Client: The target is the PAZ domain of rice argonaute 1D: PVIDFVIQLLNTDIRSRPLSDAERVKIKKALRGVKVGVTHRGNMRRKYRISGLTSQATRELTFPVDQGGTVKSVVQYFQETYGFAIQHTYLPCLQVGNQQRPNYLPMEVCKIVE

The starting antibody Fv is: VH: QVQLQQSGPRLVRPSQTLSLTCAISGDSVSSNSVVWSWIRQSPSRGLEWLGRTAYNSRWYNDYAVSVKSRITVNPDTSRNQFTLQLNSVTPEDTALYYCARDSGLRVLLGPIFAYWGQGTLVTVSS VL: QSALTQPASVSGSPGQSITISCTGTSSDVDRYGFVSWYQQHPDKAPKVLLYEDNIRPSGVSSRFSGSKSGNTASLTISGLQAEDQADYHCSSDDEDDKTVFGGGTKLTVL

Consultant: All structures and binding effects discussed here are computed, not measured.

Client: Numbering each chain sequentially, the first round is VH S103N + VH R106F + VL F34L. VH Ser103 has no stable contact, VH Arg106 pairs backbones with target Tyr104, and VL Phe34 rests against target Arg41. What happens?

Consultant: Predicted affinity falls. VH Phe106 adds target Thr62, Phe63 and Val74, but VH Leu105 loses target Phe63 and VH Val107 loses target Phe78. The ring may displace its neighbours. Only improvements carry forward, so the parent sequence stays.

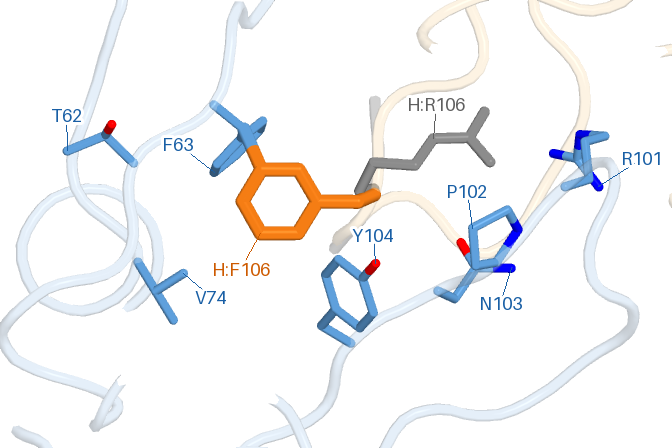
VH R106F, old side chain gray and new orange, with target Phe63, Val74 and Tyr104 in blue. These views use one predicted model apiece and draw its polar contacts as dashes; the discussion ignores those that don't recur across predictions.

Client: And VH L105V + VH R106L + VL V29P? VH Leu105 touches target Phe63 and Val65; VL Val29 touches target Arg45.

Consultant: Predicted affinity holds. VH Val105 moves to target Pro102 while VH Leu106 picks up target Phe63 and Val74, perhaps an even trade of hydrophobic contact.

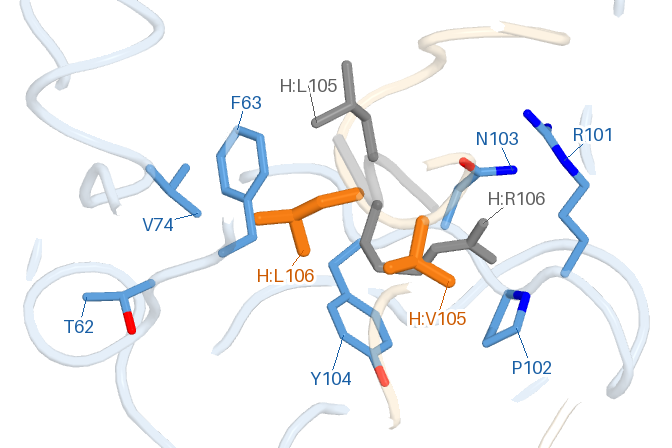
VH L105V + VH R106L near target Phe63, Val74 and Pro102.

Client: What about VH V35E + VH L108W + VL Y32D? The old residues meet target Arg101, Tyr77 and, faintly, Arg46, respectively.

Consultant: It is a far poorer predicted binder. No reliable bound arrangement emerges, so contacts cannot explain why.

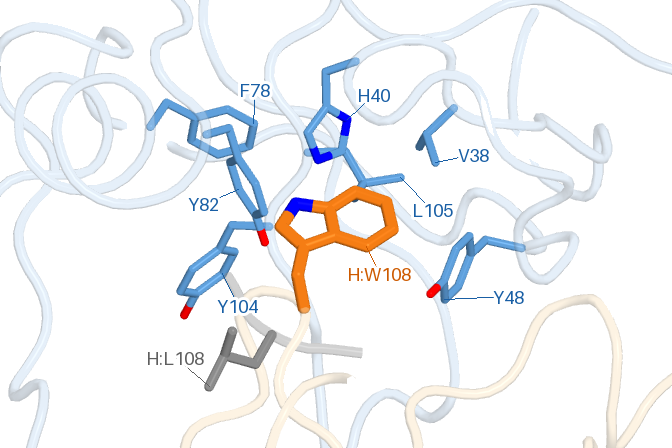
VH L108W with target Phe78, Tyr82 and Leu105.

Client: And VL F34Y alone, against target Arg41?

Consultant: Predicted binding is similar. Tyrosine keeps that contact, and its hydroxyl apparently adds little.

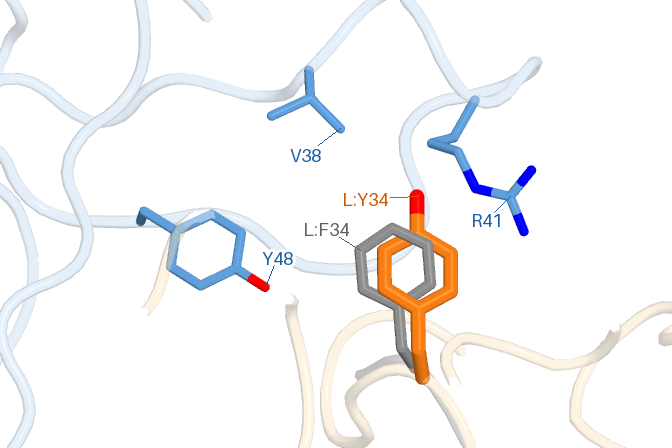
VL F34Y beside target Arg41 and Tyr48.

Client: Next is VH Y115H + VL D30E + VL D93Q. The tyrosine hydrogen-bonds to target Gln67; the aspartates form salt bridges with target Lys47 and Arg101, respectively.

Consultant: Predicted affinity barely moves. VL Glu30 bridges both target Arg45 and Lys47, possibly offsetting the bonds lost at the other changed positions.

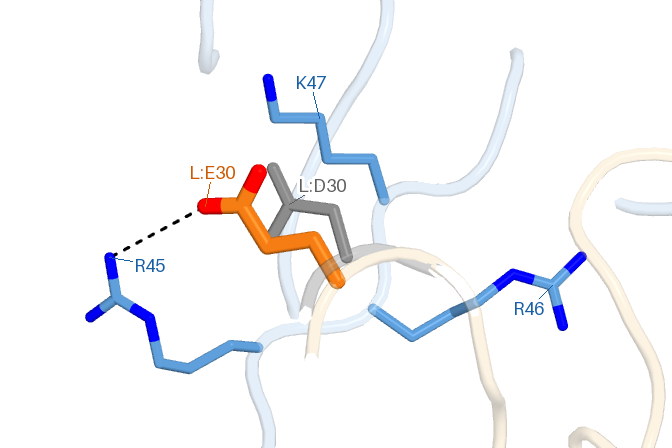
VL D30E with target Arg45 and Lys47.

Client: And VL E95D, where the glutamate grazes target Arg46?

Consultant: Predicted binding stays level. Aspartate is equally peripheral, which probably explains the indifference.

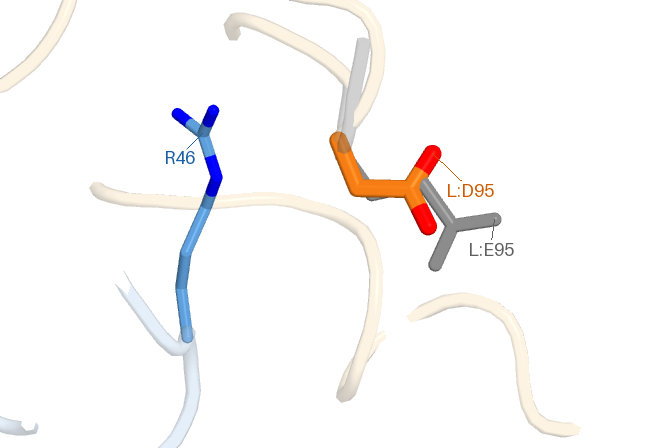
VL E95D near target Arg46.

Client: What of VH R52S + VH L105F + VH P111E? The arginine and proline sit by target Arg101, the leucine against target Phe63 and Val65.

Consultant: Predicted affinity rises, making this the parent sequence. VH Ser52 hydrogen-bonds to target Gln100, VH Phe105 adds target Tyr77, and VH Glu111 only skims target Arg101. Relieving repulsion between arginines and extending hydrophobic contact could both help, though neither is isolated.

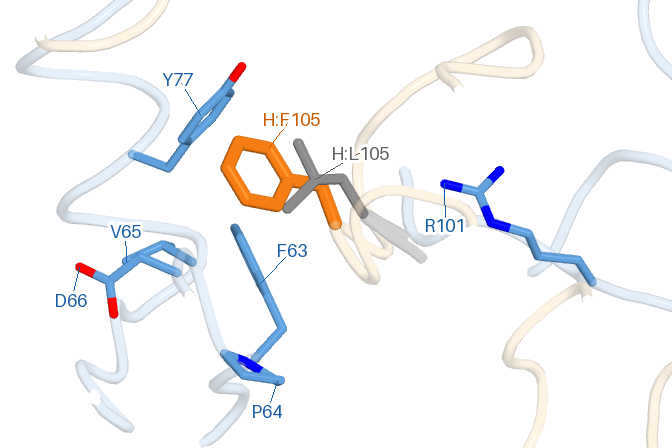
VH L105F among target Phe63, Val65 and Tyr77.

Client: Then VH F105I + VH R106L + VL F34Y? Both VH residues now touch target Phe63, and VL Phe34 touches target Arg41 and Met44.

Consultant: It is a comparable predicted binder. VH Ile105 retains target Phe63 and Tyr77, and VH Leu106 keeps the backbone bond to target Tyr104, suggesting aliphatic side chains suffice.

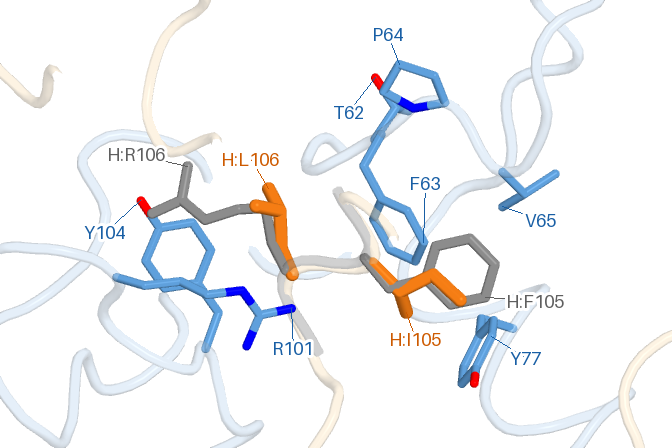
VH F105I + VH R106L with target Phe63, Tyr77 and Tyr104.

Client: And VL D53V? The aspartate brushes target Arg41 and Met44.

Consultant: Predicted affinity is essentially unchanged. Valine hardly reaches target Arg41, so charge here seems unimportant.

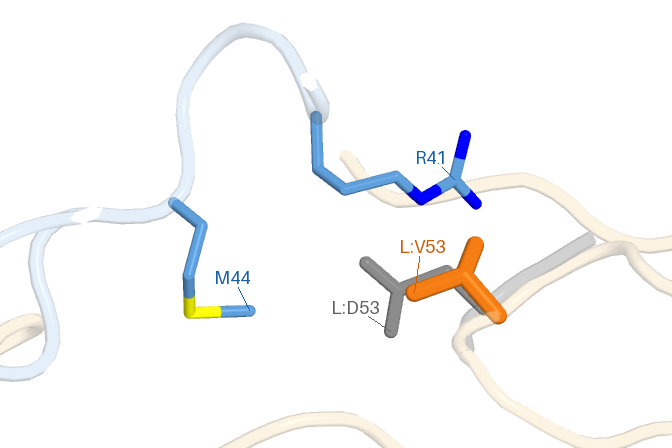
VL D53V near target Arg41 and Met44.

Client: How about VH L109M + VH Y115Q + VL F34M? The leucine lies against target Tyr48 and Leu105, the tyrosine grazes target Gln67, and the phenylalanine meets target Arg41 and Met44.

Consultant: It is predicted to bind more weakly. VH Met109 relocates to target Phe63, Val65 and Tyr77, and VH Phe105 loses the latter two. VL Met34 keeps its partners, so the rearranged CDR-H3 loop is a likelier cause.

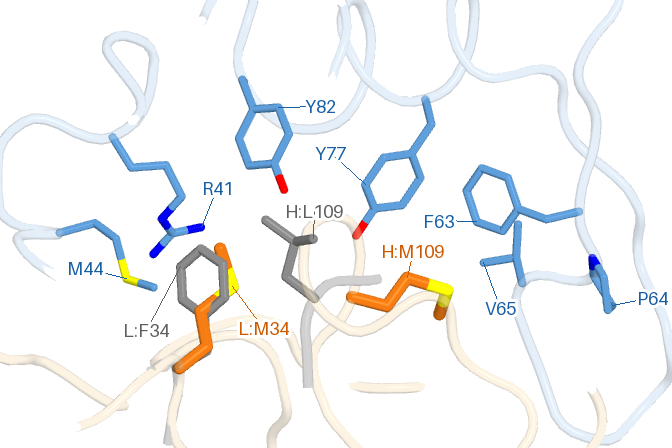
VH L109M + VL F34M, with the old binder overlaid on the new pose, near target Arg41, Phe63 and Tyr77.

Client: And VH F105V + VL E52I + VL D93E? VH Phe105 covers target Phe63, Val65 and Tyr77; VL Glu52 bonds to target Arg41 and Tyr82; VL Asp93 now pairs with target Arg46.

Consultant: Predicted affinity falls sharply, and the antibody shifts. VH Val105 misses target Tyr77, while VL Glu93 keeps its salt bridge. VL Ile52 loses the glutamate's salt bridge and hydrogen bonds, plausibly the main cost, though it is not tested alone.

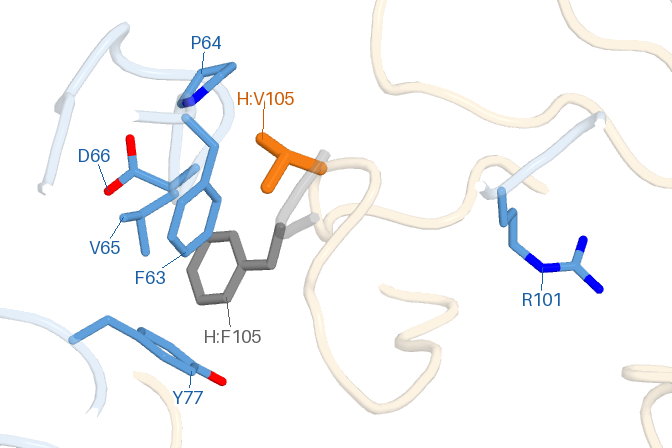
VH F105V with target Phe63, Pro64 and Val65.

Client: Next, VH S33N + VH Y115H + VL G33E? The serine touches target Arg101, the tyrosine skims target Gln67, and the glycine skims target Met44, Arg46 and Tyr48.

Consultant: This is a poorer predicted binder. VH Asn33 bonds to target Tyr104 and VL Glu33 to target Arg46, but VH Asp102 loses its salt bridge to target Arg101, and VH Phe105 leaves target Tyr77. Those losses may outweigh the gains.

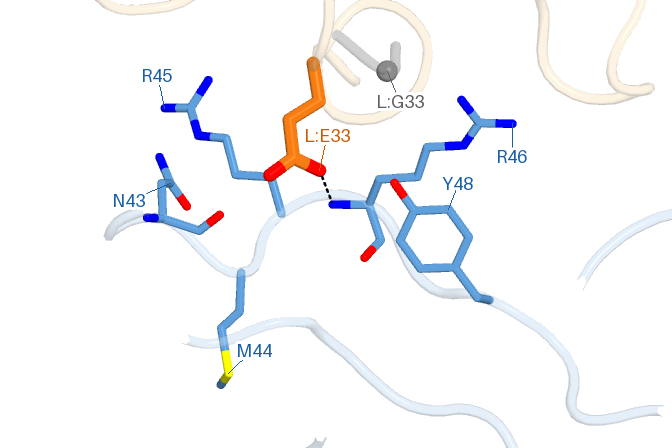
VL G33E beside target Arg45 and Arg46.

Client: What about VH R58K + VH R106G + VH E111L? VH Arg106 engages target Phe63, Pro102 and Tyr104; the others lightly touch target Gln99 and Arg101.

Consultant: Predicted affinity falls slightly. VH Leu111 settles against target Arg101, but VH Gly106 keeps only the backbone bond to target Tyr104. Lost side-chain packing may be responsible.

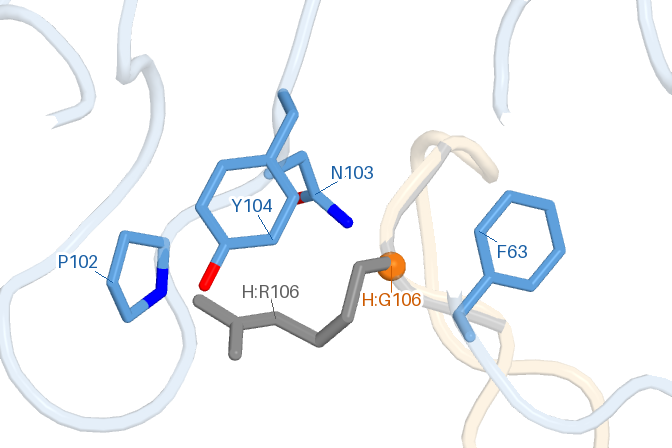
VH R106G with target Phe63, Pro102 and Tyr104.

Client: And VH F105I + VH L108I + VL D93E? The phenylalanine covers target Phe63, Val65 and Tyr77, the leucine has a backbone hydrogen bond with target Asn103, and the aspartate pairs with target Arg46.

Consultant: It is predicted to bind more tightly and becomes the parent sequence. The isoleucines keep those contacts, and VL Glu93 has a backbone hydrogen bond with target Arg46 instead of the salt bridge. Such small differences do not explain the gain.

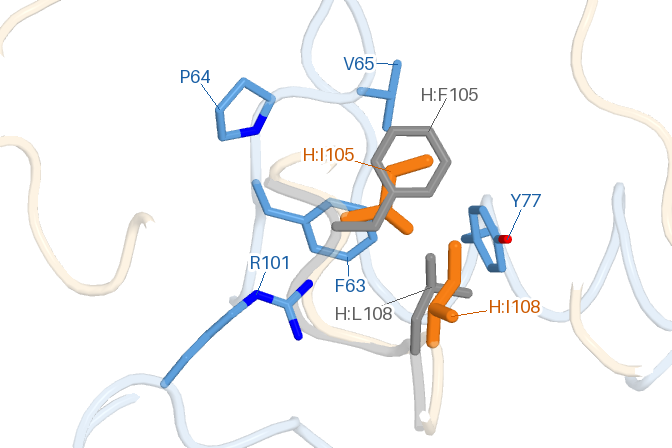
VH F105I + VH L108I near target Phe63, Val65 and Tyr77.

Client: Then VH S103F + VH R106L + VL F34Y? The serine has no stable partner, the arginine spans target Phe63 and Pro102 to Tyr104, and the phenylalanine meets target Arg41 and Met44.

Consultant: Predicted binding is much the same. VH Phe103 finds no partner either, and VH Leu106 preserves the backbone bonds to target Asn103 and Tyr104, which may be enough.

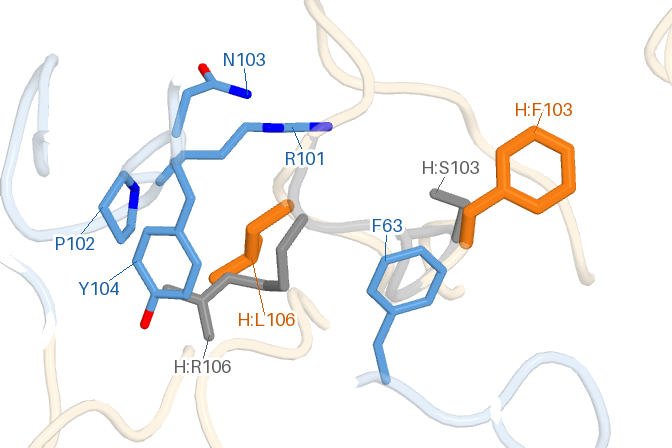
VH S103F + VH R106L with target Asn103 and Tyr104.

Client: How about VH S33Q + VH Y60N + VH G104Y? The serine touches target Arg101, the tyrosine target Gln99 and Gln100, and the glycine just reaches target Phe63 and Pro64.

Consultant: Predicted affinity holds steady. VH Tyr104 spreads along target Pro64 to Gln67, but VH Val35 loses target Arg101 and VH Asn56 loses target Gln100, so gains and losses may cancel.

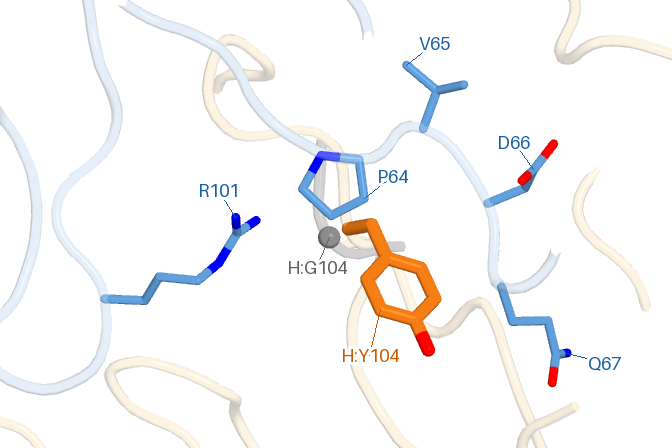
VH G104Y along target Pro64, Val65, Asp66 and Gln67.

Client: And VH I108S alone? The isoleucine has a backbone hydrogen bond with target Asn103.

Consultant: This slightly better predicted binder becomes the parent sequence. Serine keeps the same bond, so contacts offer no explanation. Perhaps a small polar group suits a position where isoleucine has no target surface to cover.

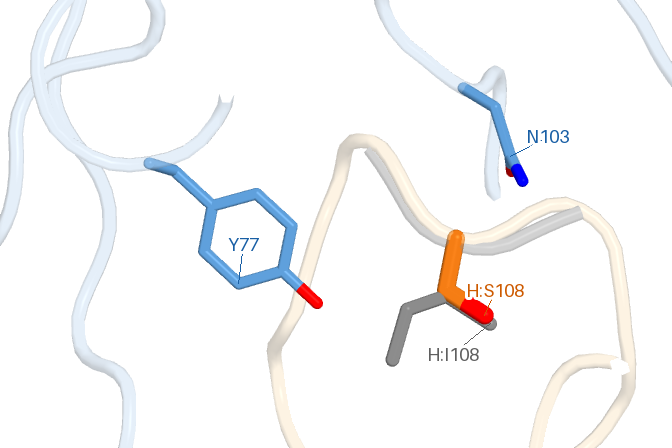
VH I108S near target Tyr77 and Asn103.

Client: What of VH R106L + VL V29P + VL F34Y? The arginine engages target Phe63, Pro102 and Tyr104, the valine brushes target Arg45, and the phenylalanine meets target Arg41 and Met44.

Consultant: Predicted affinity stays level. VH Leu106 adds target Leu61 and VL Tyr34 moves to target Arg45 and Arg46, possibly balancing the lost salt bridge between VH Asp102 and target Arg101.

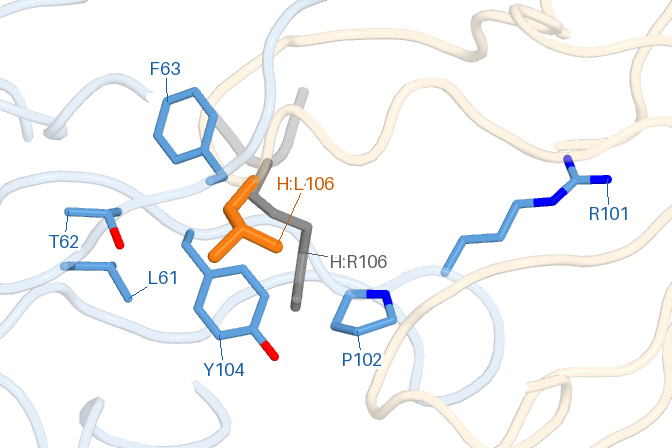
VH R106L with target Leu61, Phe63 and Tyr104.

Client: And VH S33T + VH R106G + VH G110P? The serine contacts target Gln100 and Arg101, the arginine has the partners just named, and the glycine has no stable one.

Consultant: It is predicted to bind far more weakly. VH Thr33 moves to target Pro102, VH Gly106 makes only backbone bonds, VH Ile105 loses target Phe63, and VH Val107 loses target Val74. The earlier round containing VH R106G costs little, so proline may be distorting the loop, though threonine could contribute.

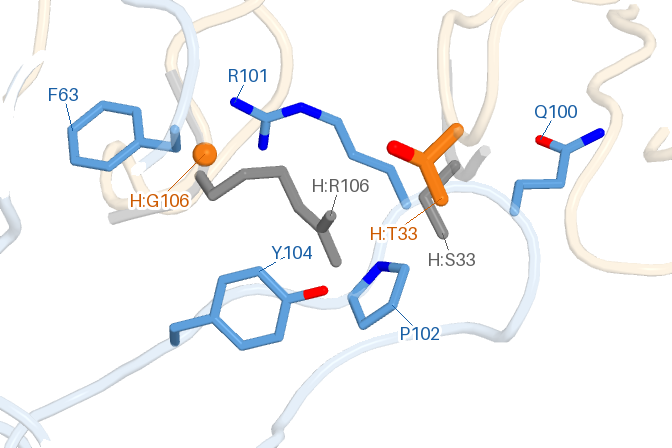
VH S33T + VH R106G near target Phe63, Pro102 and Tyr104.

Client: Which design is best overall?

Consultant: VH R52S + VH L105I + VH L108S + VH P111E + VL D93E, a far better predicted binder than the start, with a confidently modelled interface: VH: QVQLQQSGPRLVRPSQTLSLTCAISGDSVSSNSVVWSWIRQSPSRGLEWLGSTAYNSRWYNDYAVSVKSRITVNPDTSRNQFTLQLNSVTPEDTALYYCARDSGIRVSLGEIFAYWGQGTLVTVSS VL: QSALTQPASVSGSPGQSITISCTGTSSDVDRYGFVSWYQQHPDKAPKVLLYEDNIRPSGVSSRFSGSKSGNTASLTISGLQAEDQADYHCSSEDEDDKTVFGGGTKLTVL

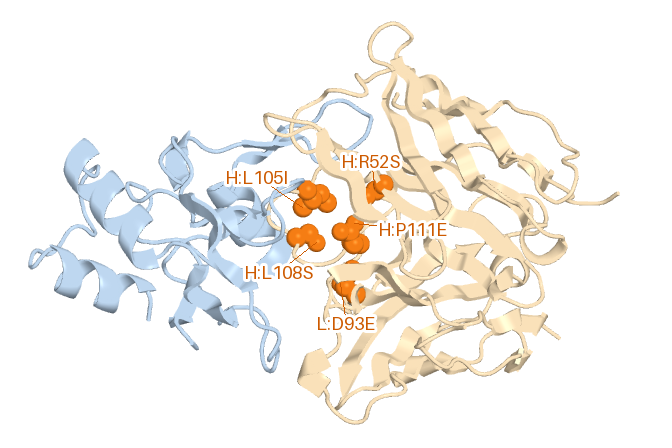
The whole final complex, target pale blue and binder pale orange, with changed side chains as orange spheres.

Client: So what does this target want from a binder?

Consultant: The predictions favor hydrophobic CDR-H3 side chains on its aromatic surface: VH Ile105 on target Phe63 and Tyr77, VH Val107 reaching target Val74 and Phe78, and VH Leu109 on target Tyr48 and Leu105. VH position 106 pairs backbones with target Tyr104 and accepts arginine or leucine, while serine suffices at VH position 108.

Around that core, they favor acids facing the target's arginines: VL Glu52 at target Arg41, VH Asp102 at target Arg101, and VL Asp97 at target Arg46. A small neutral residue appears suitable at VH position 52, and phenylalanine or tyrosine at VL position 34.

They argue against glycine or phenylalanine at VH position 106, and against VH Trp108, VH Met109, VH Pro110 and VL Ile52, although each warning comes from combined changes. Extra contacts at the rim do not reliably raise predicted affinity, especially when the central loop loses its own.